Substitutions in a minibinder against a DUF924 protein

The target was a DUF924 domain-containing protein from Alphaproteobacteria. Its binding site combined helices bearing aromatic, aliphatic and charged side chains with glycine-rich loops that offered backbone for hydrogen bonding.

Target sequence: MLKGMTPEKMTPADVLAFWRAAGREKWFGGGAAFDEEVRAALLPAHEAAVAGALDAWRETPEGALAWIILTDQVPRNVFRGTPRAFATDAGALAAAERAVERGFDGAPEIAPALRTFFYLPFMHAEDRAAQARGVDLYRALGQEEGMAFALVHKEIIDRFGRFPHRNPILGRQMSAEEQAYLDGGGFGG

Starting binder, 64 residues: MEKLEQVIERMQLRYGDFLSLKTAAEYLEEKGLDADEMTDDEIFDAMLELVEEYVEERRERRKR

This is the structural model for those sequences.
């Protein structure tokens, strides 16, 4: 719990410190307990970002990254399995596009381990141009794992224009081709 | 198997929807690995290797 934060105020540094301290282990293995940690610590900030109260954060590298995490990552923990998990993806993408355009992802104050979070909104986008841009960003980053994931996501969007896995969550009708893709284990062949 | 499912769900939560539990389990079985004996990081690394192998196979097919 971030009890050390002032009662009515959270800063970009607080968000980034929380996210960095969680680390890969909790990002990929934290389970329901981590979801509750995220909810307790960051849900109010997520809601503030959605309401427009944190717009100024996007004017600095750390602020933009924190804002992107609040809109791209936090909903995925807090609203898992519901349409709301994806509802702020478009805003996160727009913020990421602007941040990259301004060079914020390369700013010296950005911890290397967190840099990928500037690019995840591109990988999450059901948009071919965003996917192509994301692959270029991961190529420039030089991390093999991020590049591999980016290429797989781009392939899905090039093929279907959307992520078939999201159809049940979003109430979208599954096409026969999409169903065959899912029946084959999620990799198109 | 519950541990493998949690890691897969978290990978998909972070990186997007691309991999089923079935495919992940088959990959580990093929490699002789038991998810119940692995750490979350080890499972993640194995799934990353699966994705990289898929990408490499697709690149080789396109060169044909």
């Amino acid at each position: 719990m971030l009890k050390g934060m002032t009662p009515e105020k959270m800063t970009p540094a607080d968000v980034l410190a929380f996210w960095r301290a969680a680390g890969r282990e909790k990002w990929f293995g934290g389970g329901a307990a981590f979801d509750e940690e995220v909810r307790a610590a960051l849900l109010p900030a997520h809601e503030a970002a959605v309401a427009g109260a944190l717009d100024a954060w996007r004017e600095t590298p750390e602020g933009a990254l924190a804002w992107i995490i609040l809109t791209d990552q936090v909903p995925r923990n807090v609203f898992r399995g519901t349409p709301r998990a994806f509802a702020t993806d478009a805003g996160a993408l727009a913020a990421a596009e602007r941040a990259v355009e301004r060079g914020f992802d390369g700013a010296p104050e950005i911890a290397p381990a967190l840099r990928t979070f500037f690019y995840l909104p591109f990988m999450h986008a059901e948009d071919r141009a965003a996917q192509a841009r994301g692959v270029d960003l991961y190529r420039a980053l030089g991390q093999e794992e991020g590049m591999a994931f980016a290429l797989v996501h781009k392939e899905i969007i090039d093929r279907f224009g959307r992520f078939p896995h999201r159809n049940p969550i979003l109430g979208r009708q599954m096409s026969a081709e999409e169903q065959a893709y899912l029946d084959g284990g999620g990799f198109g062949g | 198997m519950e541990k493998l499912e949690q890691v897969i769900e978290r990978m998909q939560l972070r990186y997007g929807d691309f991999l089923s539990l079935k495919t992940a389990a088959e990959y580990l079985e093929e490699k002789g690995l038991d998810a119940d004996e692995m750490t979350d990081d080890e499972i993640f690394d194995a799934m990353l290797e699966l994705v990289e192998e898929y990408v490499e196979e697709r690149r080789e097919r396109r060169k044909r």

The binder met this site mainly through its first helix, the following loop and its third helix. Every structure and outcome here was computed, and none was measured in a laboratory. Each mutant was made from, and compared with, the best design so far, called the baseline.

1. The first mutant had glutamine in place of Ser20, a binder loop residue that lay against target Gly185 and shared a backbone hydrogen bond with it. It was predicted to bind about as well as the baseline, which was kept. Glutamine still touched Gly185 without that bond, and binder Arg10 lost its polar contacts. New contacts from binder Asp17 to target His165 and binder Phe18 to target Phe187 may have compensated.

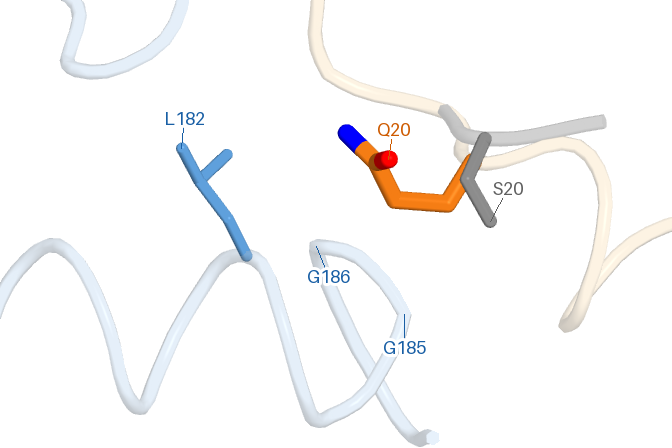
Glutamine (orange) in place of binder Ser20 (gray), with target Leu182, Gly185 and Gly186 in blue. Throughout, dashed lines are the polar contacts of just the one model drawn; the text goes by what most predictions agree on, which may be fewer bonds.

2. Isoleucine went in place of Thr23, in the binder's second helix, which only grazed target Gly184 and Gly185. With this substitution, modelled binding was much like that of the baseline, so threonine stayed. Isoleucine rested against Gly185, but a glycine probably offered it little surface to bury.

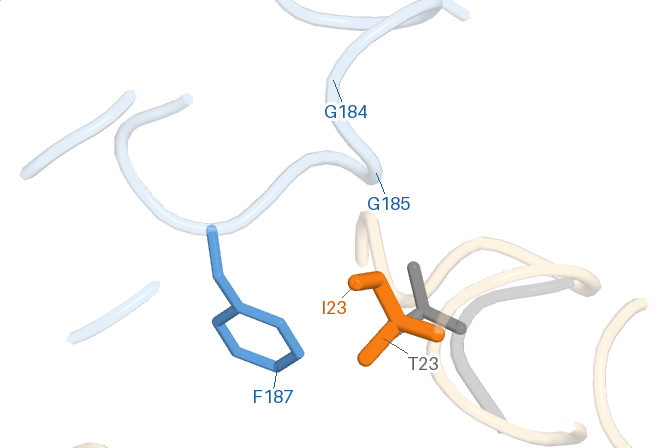
Isoleucine in place of binder Thr23, with target Gly184, Gly185 and Phe187.

3. Phenylalanine was put in place of Val55, which sat in the binder's third helix against target Ala148 and Leu151. The mutant's predicted grip loosened, and it was dropped. No reliable bound arrangement emerged, so crowding by the larger ring was only a plausible explanation.

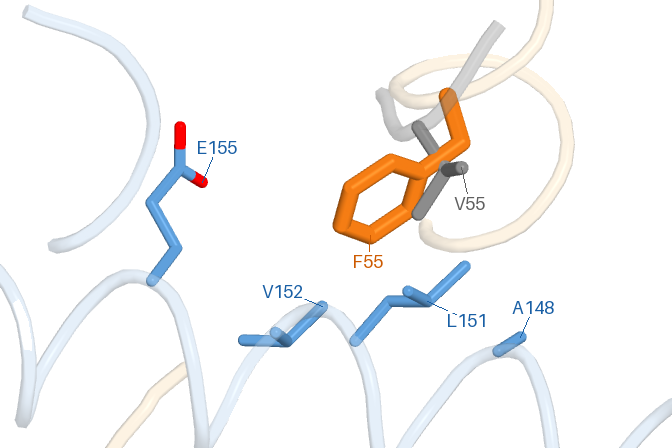
Phenylalanine in place of binder Val55, with target Ala148, Leu151, Val152 and Glu155.

4. This mutant combined isoleucine in place of Leu13 with proline in place of Phe18. Leu13, in the binder's first helix, touched target Arg76, Asn77 and Arg80, and its backbone hydrogen-bonded to Arg76. Phe18, in the loop, brushed target residues including Ile156, His165 and Phe187. The pair was computed to reduce affinity and was discarded. The binder could not be placed with confidence, and neither substitution could be blamed alone.

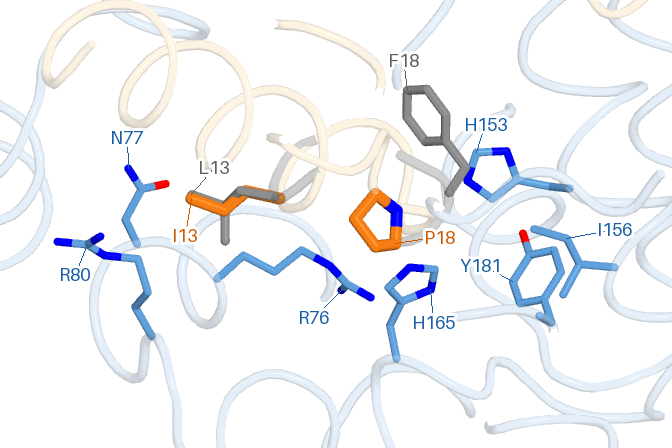
Isoleucine and proline in place of binder Leu13 and Phe18, overlaid on the baseline pose, with target Arg76, Asn77, Arg80, His153 and His165.

5. Tryptophan in place of Arg10 came with glutamate in place of Asp41. Arg10, in the binder's first helix, lay against target Phe28, Gly29 and Gly31, hydrogen-bonded to the Gly31 backbone and paired with Asp35, but sat near the target's positive Arg80. Asp41, in the third helix, formed a salt bridge with target Arg24. For this binder, the pair was predicted to be roughly neutral and was not adopted. Glutamate kept the bridge, while tryptophan's packing against the target loop and Arg80 perhaps offset the loss of arginine's polar bonds.

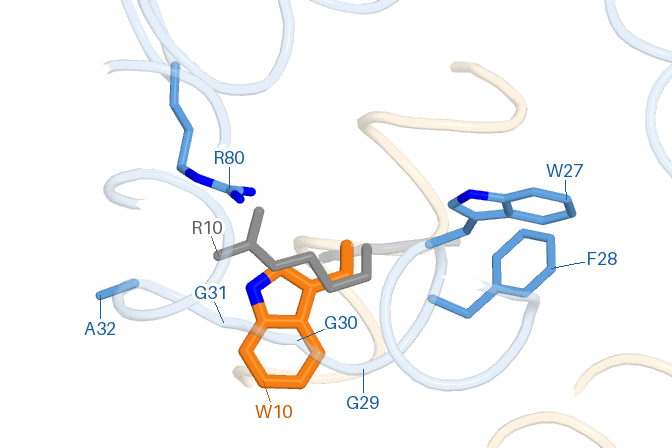
Tryptophan in place of binder Arg10, with target Phe28, Gly29, Gly31 and Arg80.

6. Leucine was tried in place of Ser20, the binder's backbone partner for target Gly185. Following this substitution, the complex showed impaired predicted binding, and serine was retained. There was no dependable structure to inspect. Since glutamine had been tolerated, leucine's branched, nonpolar character seemed a likelier cause than size alone.

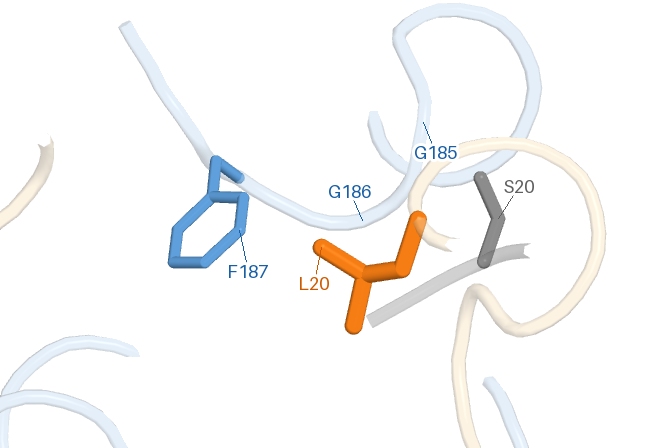
Leucine in place of binder Ser20, overlaid on the baseline pose, with target Gly185, Gly186 and Phe187.

7. Aspartate went in place of binder Arg10, which bridged to target Asp35 and lay near target Arg80. The mutant was expected to bind more avidly than the baseline and replaced it. Asp10 touched target Phe28, formed a salt bridge with Arg80 and hydrogen-bonded to the backbone of Gly29, Gly30 and Gly31. Binder Phe18 also settled against target Phe187. A short carboxylate probably suited both the loop's amide groups and the neighbouring positive charge, as neither arginine nor tryptophan could.

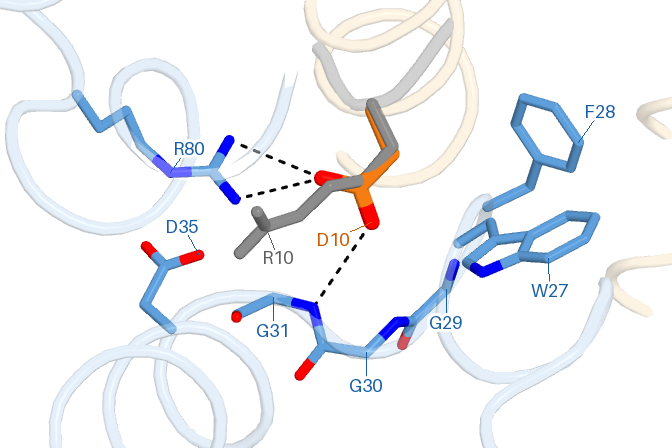
Aspartate in place of binder Arg10, with target Phe28, Gly29, Gly30, Gly31, Asp35 and Arg80.

8. Tyrosine was put in place of Phe44, which rested on target Arg24 and Phe28 from the binder's third helix. With this substitution, the binder was predicted to bind far more tightly, and it became the baseline. The ring kept both contacts, and its added hydroxyl hydrogen-bonded to target Glu145. The gain likely came from adding a polar partner without sacrificing packing.

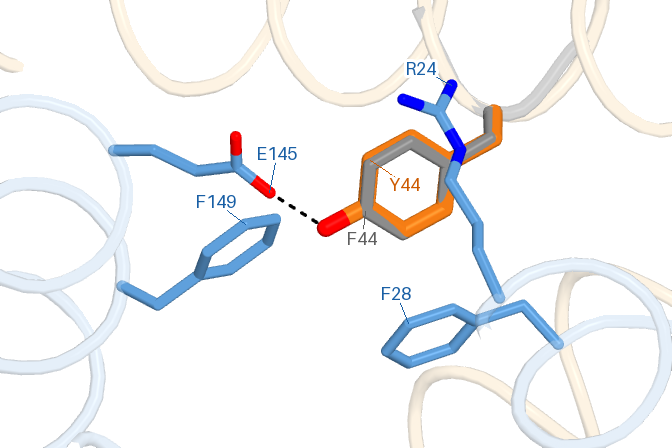
Tyrosine in place of binder Phe44, with target Arg24, Phe28, Glu145 and Phe149.

9. Proline in place of binder Phe18 was now tested alone. In this baseline, Phe18 lay against target Phe149, Val152, His153 and Phe187 and shared a backbone hydrogen bond with Phe187. The modelled grip loosened greatly, and the mutant was rejected. Proline, which has no amide hydrogen, lost that bond and the Phe149 contact. Backbone bonds from binder Gly16 to target His153 and binder Ser20 to target Gly185 also vanished, suggesting a disturbance along the loop.

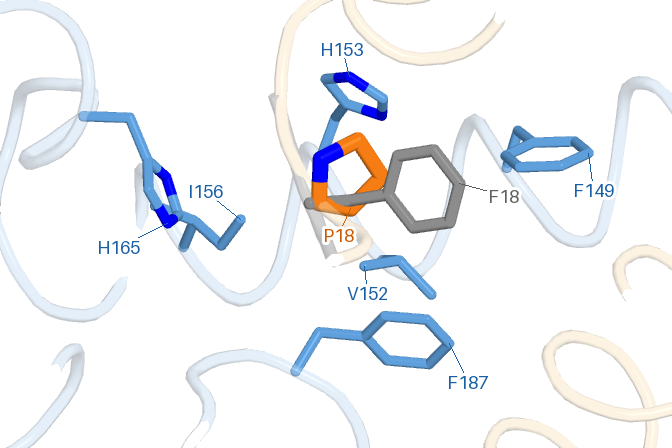
Proline in place of binder Phe18, with target Phe149, Val152, His153 and Phe187.

10. Serine in place of Gly16 accompanied leucine in place of Val55. The binder's loop glycine hydrogen-bonded through its backbone to target His153, and the valine touched target Ala148 and Leu151. The pair was computed to reduce affinity sharply and was set aside. No trustworthy placement emerged. The loop may have needed glycine's flexibility, or position 55 may have lacked room, consistent with the phenylalanine mutant, but the effects could not be separated.

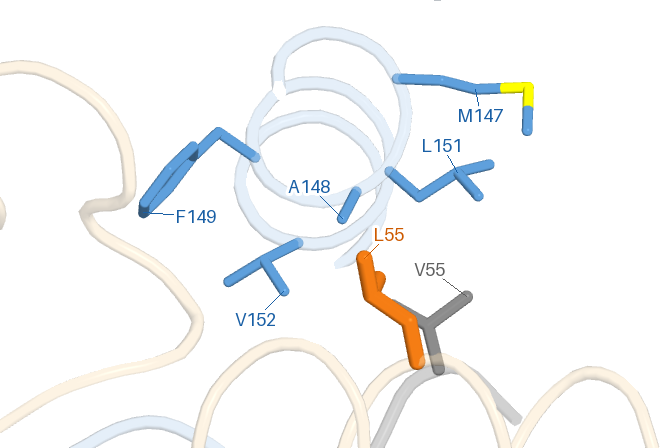
Leucine in place of binder Val55, overlaid on the baseline pose, with target Ala148, Leu151 and Val152.

11. This mutant joined proline in place of Phe18 with phenylalanine in place of Tyr44. Binder Phe18 occupied the patch around target Phe149 and Phe187, while binder Tyr44 touched target Arg24 and Phe28 and bonded to Glu145. For this binder, the combination was predicted to hinder binding severely, so the baseline stood. Proline kept only Phe149 and His153 as partners, and Glu145 lost its hydrogen bonds to both position 44 and binder Tyr15. The earlier single substitutions suggested that both changes contributed.

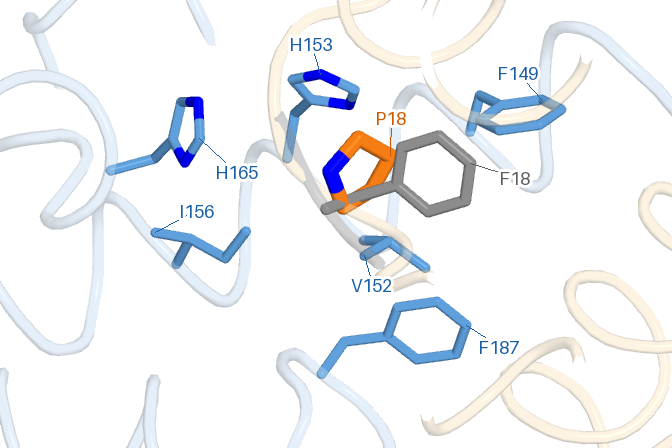
Proline in place of binder Phe18, with target Phe149, Val152, His153, Ile156, His165 and Phe187.

12. Glutamine went in place of Tyr15, at the end of the binder's first helix. The tyrosine nestled among target Phe28, Leu120, Met123 and Phe149, hydrogen-bonding to Glu145 and, through its backbone, to His153. Following the substitution, the complex showed weaker computed binding, and tyrosine was kept. Glutamine lost Leu120, Met123 and Glu145, probably because it could neither fill the hydrophobic pocket nor reach the carboxylate.

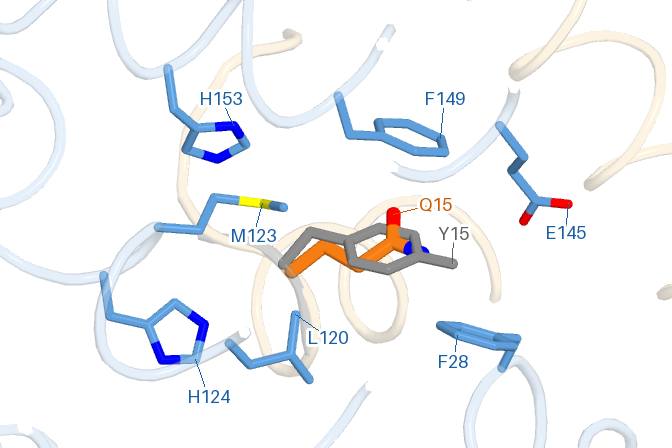
Glutamine in place of binder Tyr15, with target Phe28, Leu120, Met123, Glu145 and Phe149.

13. Aspartate in place of Glu9 was paired with serine in place of Asp41. Glu9, in the binder's first helix, skimmed target Arg80, and binder Asp41 bridged to target Arg24. The mutant was expected to bind more avidly and became the baseline. Asp9 remained peripheral, and Ser41 made no lasting contact. Binder Tyr54 gained a hydrogen bond to the backbone of target Gly188, but other contacts disappeared, including binder Phe18's backbone bond to target Phe187. These changes did not clearly explain the gain.

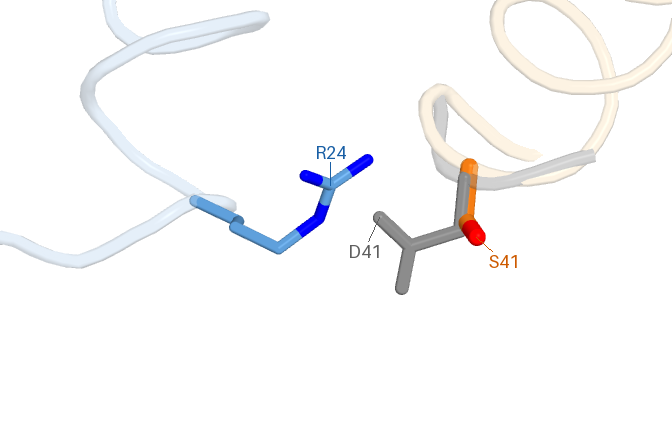
Serine in place of binder Asp41, with target Arg24.

14. The binder loop received leucine in place of Asp17 and glutamine in place of Ser20. Asp17 touched target His165 and bonded through its backbone to His153, while Ser20 hydrogen-bonded to target Gly185. With these substitutions, the binder was predicted to bind far more loosely, and neither was kept. Leucine lay instead against target Phe149 and Phe187, both positions lost their hydrogen bonds, and binder Phe18 left target Phe149, Val152 and His153 for His165. Leucine may have displaced the ring, although glutamine had been tested alone only in an earlier baseline.

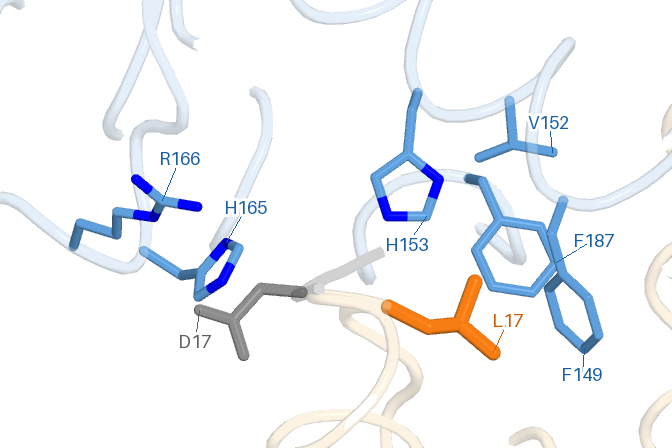
Leucine in place of binder Asp17, with target Phe149, His153, His165 and Phe187.

15. Isoleucine in place of Leu19 came with alanine in place of Asp40. The binder's loop leucine rested on target Phe187, and the third-helix aspartate scarcely reached target Phe28 and Gly29. The predicted grip loosened, leaving the baseline unchanged. Isoleucine still touched Phe187, and the alanine backbone bonded to target Glu25. However, binder Tyr15, Gly16 and Tyr54 lost hydrogen bonds to target Glu145, His153 and Gly188, respectively, suggesting a wider shift that either substitution could have caused.

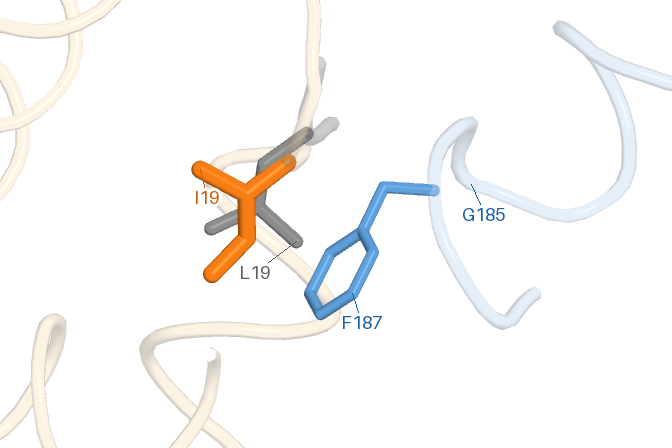
Isoleucine in place of binder Leu19, with target Gly185 and Phe187.

The best design was mutant 13, which carried Asp9, Asp10, Ser41 and Tyr44. It was predicted to bind far better than the starting binder, and its interface was modelled with confidence.

Final sequence: MEKLEQVIDDMQLRYGDFLSLKTAAEYLEEKGLDADEMTDSEIYDAMLELVEEYVEERRERRKR

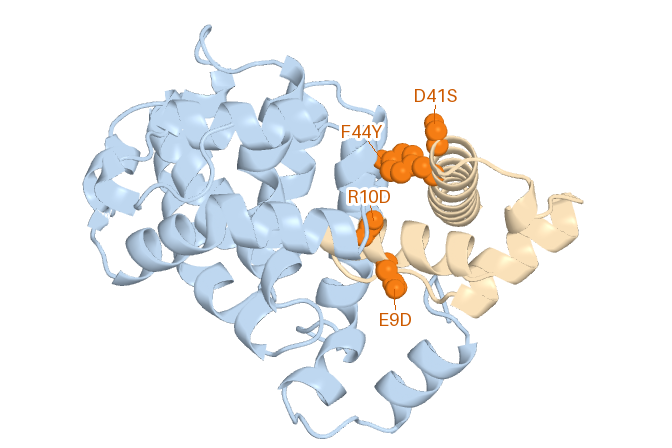
The final complex, with the target pale blue, the binder pale orange and side chains that differ from the start as orange spheres.

Overall, the predictions favored a short acidic side chain at binder position 10, between the target's glycine loop and Arg80, and tyrosine at 44 to reach target Glu145. They also favored aromatic rings at 15 and 18, both against target Phe149. Binder Leu13, Arg14, Leu48, Val51, Tyr54 and Arg58 supplied further contacts, though none was varied alone. Asp9 and Ser41 were supported only as a pair, but indicated that the salt bridge to target Arg24 was dispensable.

The predictions disfavored proline at 18, glutamine at 15, leucine at 20 and a bulky ring at 55, where compact valine fared better. Mutants altering Gly16, Asp17 or Leu19 also fared worse, each alongside another substitution. The favored binder thus preserved its loop and the backbone bonds to target His153 and Gly185, kept its aromatic packing, and matched polar groups to nearby partners on the target.